Edits to a minibinder against a GrpB family protein

The binder covered a helical surface near the C-terminal end of a GrpB family protein from a Clostridiales bacterium, where aromatic and aliphatic side chains lay among lysines, glutamates and an arginine.

Target sequence, possibly a single domain: MVILEKQNYNQNLRAYNEIKNQLKKQINKEIEISHVGSTSIPSIKYGKNIIDILIGAKDKKEFAEIAKILESINYIPSDKSKTEEYQFFASTNEETKSGDIHIHLALKDTNRYKEFILLKEYLLENKKEAIAYSNFKQKLISIQTNNRAEYKRLKSEYVTKIIEKINKITY

Starting binder, 66 residues: MSPPHREALERLRDLLQRAREASPSEYDSVSDQAMAVTKELYQVFGDERAAFNGLEAIAEIPANRQ

The two are predicted to dock like this:
Amino acid sequence: MVILEKQNYNQNLRAYNEIKNQLKKQINKEIEISHVGSTSIPSIKYGKNIIDILIGAKDKKEFAEIAKILESINYIPSDKSKTEEYQFFASTNEETKSGDIHIHLALKDTNRYKEFILLKEYLLENKKEAIAYSNFKQKLISIQTNNRAEYKRLKSEYVTKIIEKINKITY
Amino acid sequence: MSPPHREALERLRDLLQRAREASPSEYDSVSDQAMAVTKELYQVFGDERAAFNGLEAIAEIPANRQ
């Protein structure tokens, strides 16, 4: 069953900053780390309390180095979404106060990387849209409560429509 | 498309318009009815596109009032 919780923005921001500081020490490189996803947006009141972290690699060499470090510190890679330009990692540590940690490692000069930033910036500037997205997630649960894959697919479709809207405004 | 399926789509469209125009005291009832039809489109007719569009519209109406 998919469970949405009320999200405490300040608590999640503090958790993000602690994780960011740990990652900067362990990767020991000048890297771009950003808080993304719904816990980075104050007006999104409901979600899974996941700390989504975007790490930008400047090239494929740095990408591979960061991926290796992340695995060495217990972030579990996902092969399902892996490309030459993007890889997803999840924390195996269930002791975090703000829920699971999801790391999105992406090459900085790619659309995949830029879309995380653009989506966040758009929802920060468009409070009604962020509130609508939060409402959508709550309503989606009432229709599809027992299938996590289907919930993720329909949520991703909503996010895709937001990205398409951003692209039309920009171009 | 079957007549019951077409009728569900038409009902949803009407309910969404009513929800946009509803007073605060009427909104919850109209919104619940719209959700019931949205569920029907998804669960009975397998119309994922219509159900998605219904969810999206229902979600946006309260946000636009803030």

All structures and binding outcomes here were computed rather than measured. Each design was made from the best one so far, the working design, and compared with it.

1. R49K+L55Y changed the binder's third helix, where Arg49 formed a salt bridge with target Glu157 and Leu55 nestled against target Phe136, Lys139, Leu140 and Ile143. After these edits, the binder showed a large loss in predicted affinity. No reliable pose emerged. Tyrosine may have been too bulky and polar for the leucine site, but the shorter reach of lysine could also have mattered.

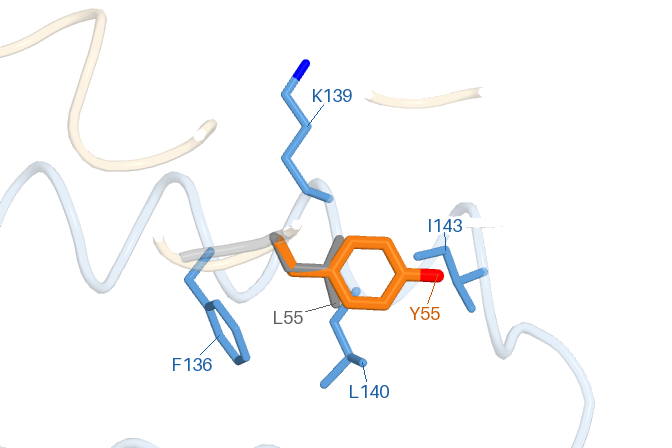
L55Y overlaid on the earlier pose by target Phe136, Lys139, Leu140 and Ile143, with the old side chain gray, the new one orange and target residues blue. These views use one predicted model apiece and draw its polar contacts as dashes; the discussion ignores those that don't recur across predictions.

2. R18Q+I58L altered Arg18, a first-helix residue without lasting target contact, and Ile58, which leaned on target Lys139. With this pair, the binder's modelled hold loosened greatly. Its placement became uncertain, and neither the lost charge nor the shifted side-chain branch could be singled out.

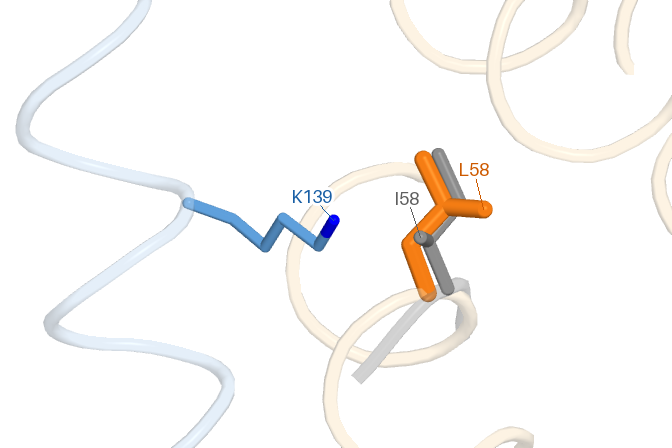
I58L overlaid on the earlier pose beside target Lys139.

3. S31D put a negative charge on the second helix, where Ser31 made no consistent contact with the target. Carrying it, the binder was severely impaired in predicted binding and had no dependable pose. The contacts did not explain this, though aspartate is generally a poor helix former.

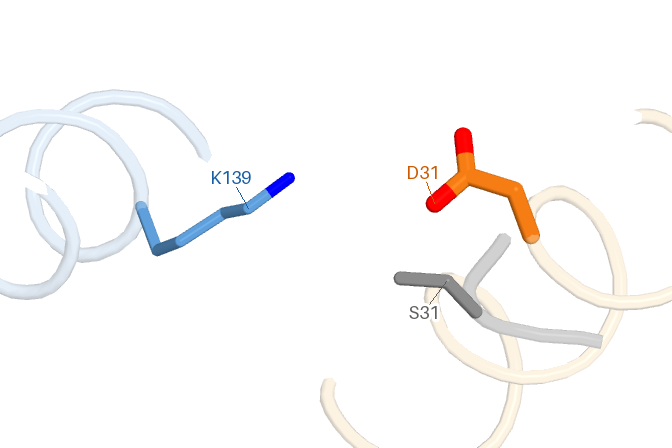
S31D overlaid on the earlier pose, with target Lys139.

4. I58L+N64E combined the leucine substitution beside target Lys139 with a change at Asn64, which only brushed target Lys128. The predicted binding outlook was strongly negative. Glutamate might in principle have paired with that lysine, but the complex was too uncertain to show it or to separate the edits.

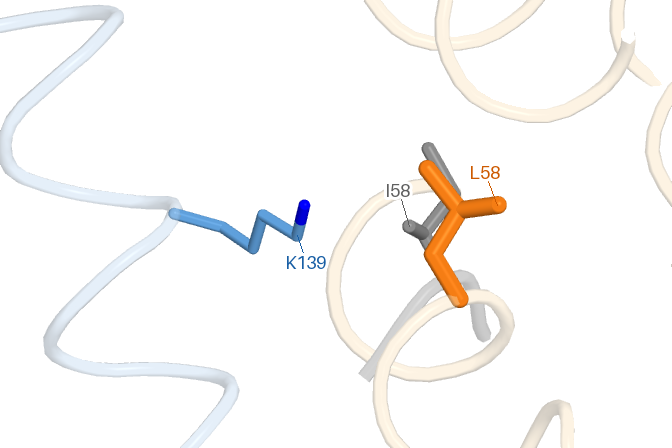
I58L from this pair, superposed on the earlier pose at target Lys139.

5. E60T replaced Glu60, which grazed target Ala132 from the third helix. Upon this edit, the complex was predicted to form far less readily, and no trustworthy arrangement was found. So faint a contact hardly accounted for the loss, and its cause remained unclear.

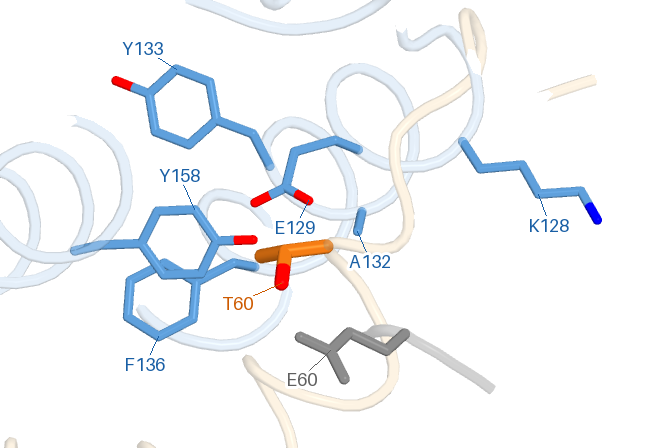
E60T overlaid on the earlier pose near target Lys128, Ala132, Phe136 and Tyr158.

6. E7R+N64E reversed the charge of Glu7, which had no regular target partner, and made Asn64 acidic at its glancing contact with target Lys128. After these edits, computed affinity fell steeply and the pose was unresolved. Both designs containing Glu64 had now lost ground, but it was never tested alone.

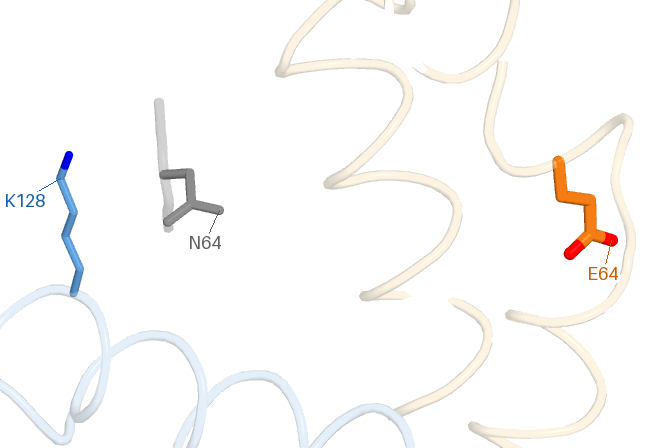
N64E overlaid on the earlier pose beside target Lys128.

7. S31D+I58L again changed Ser31, which lacked a stable target contact, and Ile58, which rested against target Lys139. With both, the predicted hold was much looser, and the binder could not be placed reliably. S31D had done as much by itself, so this said little about leucine.

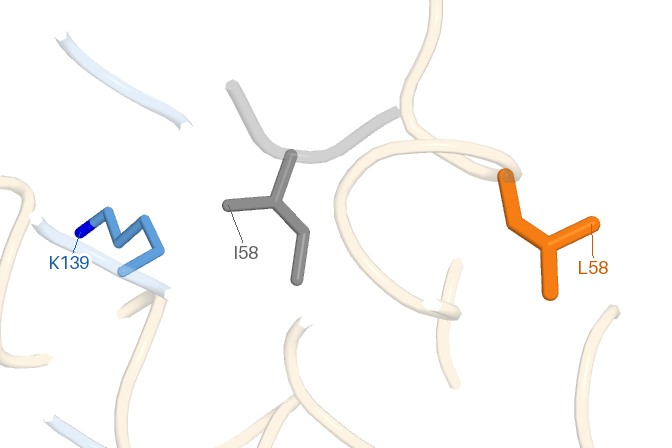
I58L from this design, laid onto the earlier pose next to target Lys139.

8. E48L+E56K removed two acids from the third helix. Glu48 formed a salt bridge with target Arg153 while lying near the like-charged Glu150, and Glu56 lay against target Tyr158 and paired with Lys161. Carrying these edits, the binder was heavily impaired in modelled binding. No credible pose remained. Giving up both salt bridges, and bringing a positive charge toward Lys161, probably outweighed any relief of repulsion near Glu150.

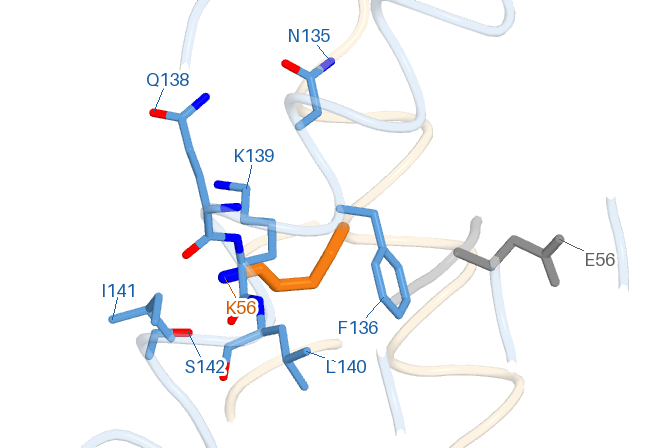
E56K overlaid on the earlier pose, with target residues including Asn135, Phe136, Lys139 and Leu140.

9. P62G replaced Pro62, late in the third helix and only just in contact with target Asn135. The predicted binding outlook was strongly positive, and this became the working design. Gly62 still only skimmed Asn135, but contacts shifted elsewhere. Binder Ala59 gained packing against target Ala132, and binder Glu48 reached target Leu154 while coming close to the like-charged Glu157. Binder Met35 lost target Ile143, and binder Ala63 lost target Lys128. Proline restricts the backbone and cannot donate a helical hydrogen bond, so its removal plausibly let the helix settle better along the target.

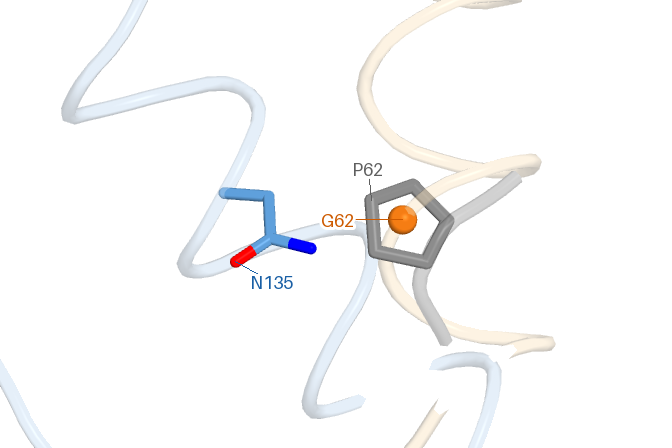
P62G beside target Asn135.

10. E56R+A63I changed Glu56, the partner of target Tyr158 and Lys161, and Ala63, which sat against target Ile131 and Ala132. Upon these edits, the modelled complex formed much less readily, with no well-determined pose. Arginine could have repelled Lys161, and the branched isoleucine could have crowded a site that fitted a methyl group.

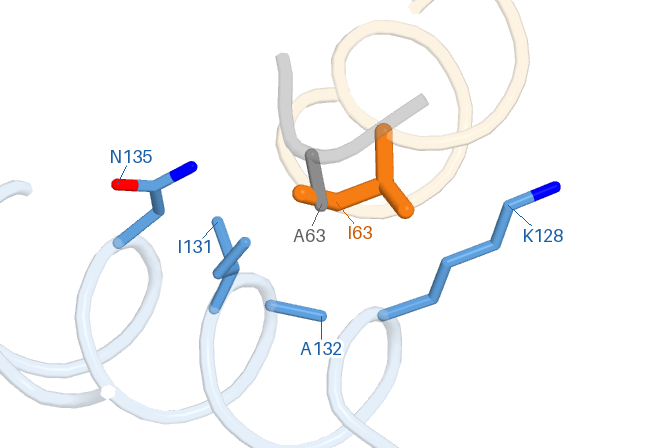
A63I near target Lys128, Ile131, Ala132 and Asn135.

11. E56W+A63Y put aromatic rings in place of Glu56, by target Tyr158 and Lys161, and Ala63, by target Ile131 and Ala132. After this pair, the binder showed a large drop in expected affinity. No convincing complex was obtained. Tryptophan avoided charge repulsion but still forfeited the salt bridge, and tyrosine probably needed more room than position 63 offered. Either might have sufficed.

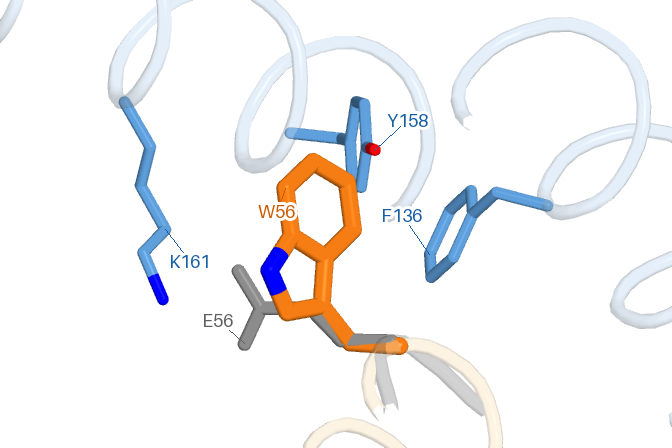
E56W overlaid on the earlier pose near target Phe136, Tyr158 and Lys161.

12. I58L+E60T changed Ile58, against target Lys139, and Glu60, at the edge of target Ala132. With these edits, the predicted hold tightened, and both joined P62G in the working design. Leu58 kept the packing on Lys139 and Thr60 the faint touch on Ala132, so the contacts did not explain the gain. Both edits had appeared in much poorer designs while Pro62 was present. Their effect may therefore have depended on Gly62 or on each other, and neither could be credited alone.

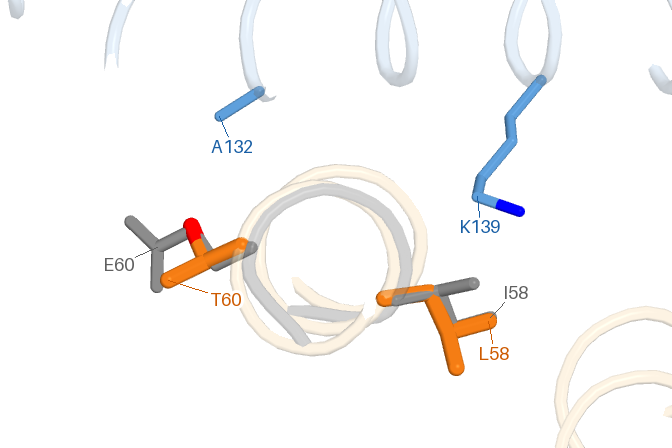
I58L+E60T with target Ala132 and Lys139.

13. E48W replaced Glu48, which paired with target Arg153, lay against Leu154 and sat close to the acidic Glu157. Carrying tryptophan, the binder was greatly impaired in predicted binding and lacked a definite pose. Together with the earlier design containing Leu48, this suggested that hydrophobic surface could not replace the salt bridge here, although the ring's bulk may also have hurt.

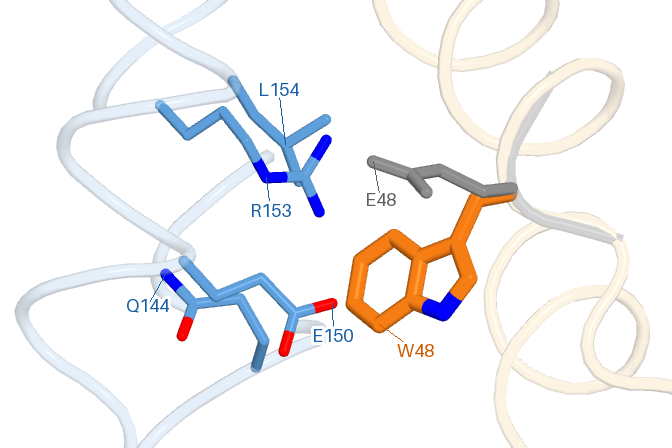
E48W overlaid on the earlier pose among target Gln144, Glu150, Arg153 and Leu154.

14. A63F enlarged Ala63, in contact with target Ile131 and Ala132, this time as a lone edit. The computed binding outlook was sharply negative, and the binder found no reliable position. This isolated a cost at position 63 and agreed with the designs containing isoleucine and tyrosine there. The helix probably ran too close to the target for a large side chain.

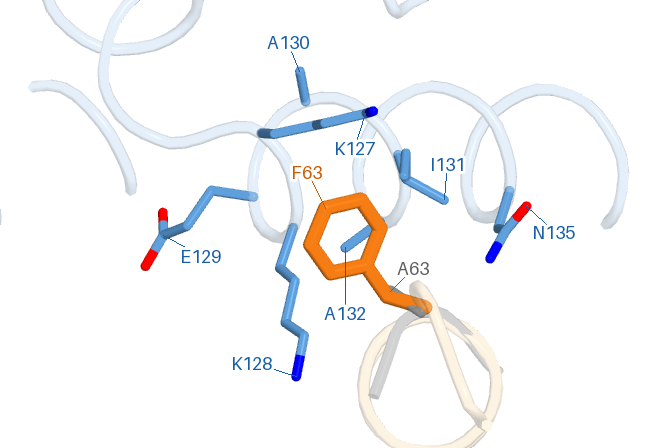
A63F overlaid on the earlier pose by target Lys128, Ile131, Ala132 and Asn135.

15. A59G removed the methyl group of Ala59, which touched target Ala132, Asn135 and Phe136 while a backbone hydrogen bond linked it to Asn135. Upon this edit, the complex was predicted to form about as readily, and the working design kept alanine. Gly59 lost the packing but preserved the hydrogen bond, suggesting that the methyl group contributed little.

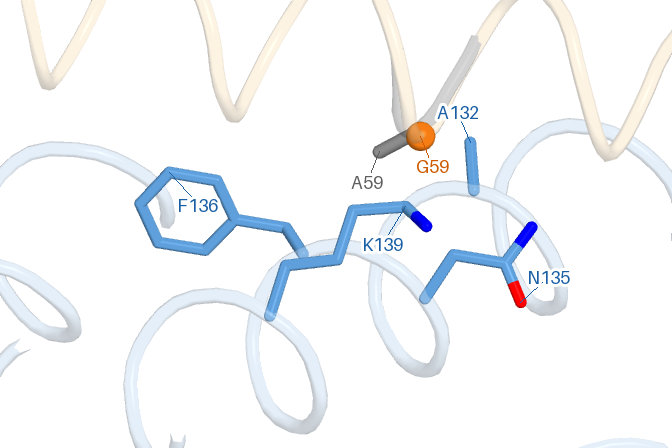
A59G with target Ala132, Asn135, Phe136 and Lys139.

16. Y42Q+F52N exchanged two aromatic residues for amides. Tyr42, on the second helix, lay against target Ile143 and hydrogen-bonded to Glu150, while Phe52 sat among target Phe136, Leu154, Glu157, Tyr158 and Lys161. After these edits, predicted affinity was far lower and the pose indeterminate. Asparagine would fill the broad phenylalanine site poorly, and glutamine would cover less of Ile143, but their shares of the loss were unknown.

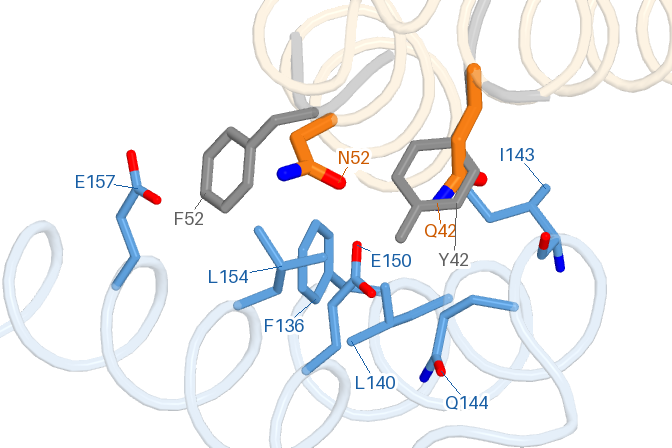
Y42Q+F52N overlaid on the earlier pose near target Phe136, Ile143, Glu150, Leu154 and Glu157.

17. Q66N shortened Gln66, the binder's terminal loop residue, which made only marginal contact with target Ile131. With it, the modelled hold loosened drastically, leaving no secure pose. The contacts offered no explanation for such a response to one missing methylene.

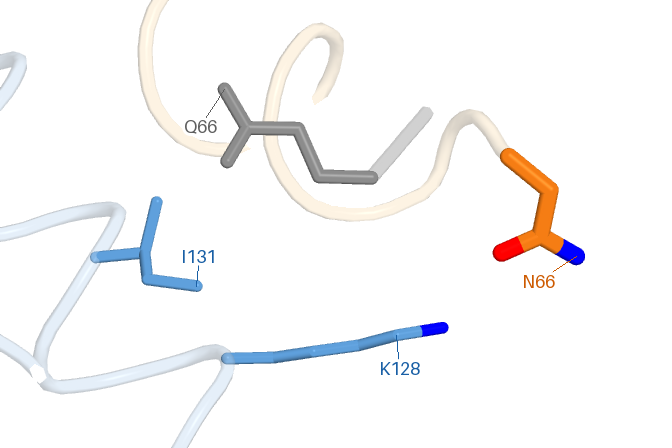
Q66N overlaid on the earlier pose near target Lys128 and Ile131.

The best design overall was design 12, carrying I58L+E60T+P62G. It had a confidently modelled interface and was predicted to bind far better than the starting binder.

Final sequence: MSPPHREALERLRDLLQRAREASPSEYDSVSDQAMAVTKELYQVFGDERAAFNGLEALATIGANRQ

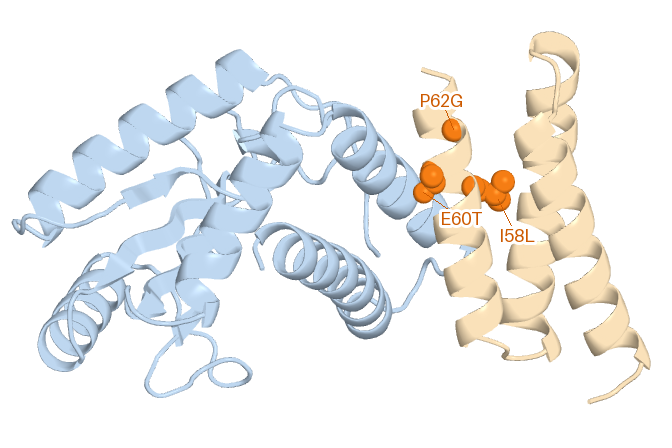
The final complex, with the target pale blue, the binder pale orange and side chains that differ from the start as orange spheres.

On this target, the predictions favored a helix laid closely along the surface around target Phe136. Hydrophobic binder residues formed its center, with Phe52 reaching target Phe136, Leu154 and Tyr158, Leu55 meeting Phe136, Leu140 and Ile143, and Leu58 resting on Lys139. From the second helix, binder Tyr42 covered target Ile143 and hydrogen-bonded to Glu150, supported by Met35, Lys39 and Gln43. Acidic side chains at binder positions 48 and 56 matched target Arg153 and Lys161. The evidence for positions 42, 52, 55 and 56 came only from contacts and paired edits.

Toward the end of the third helix, the predictions favored small residues: alanine or glycine at 59, with its backbone hydrogen bond to target Asn135, glycine rather than proline at 62, and alanine at 63. Leu58 and Thr60 were favored only as a pair alongside Gly62. The changes to avoid were bulk at 63, loss of either salt-bridging acid, and more polar replacements in the hydrophobic center. Even peripheral edits such as S31D and Q66N upset the modelled complex, so a position with little target contact could not be assumed free to change.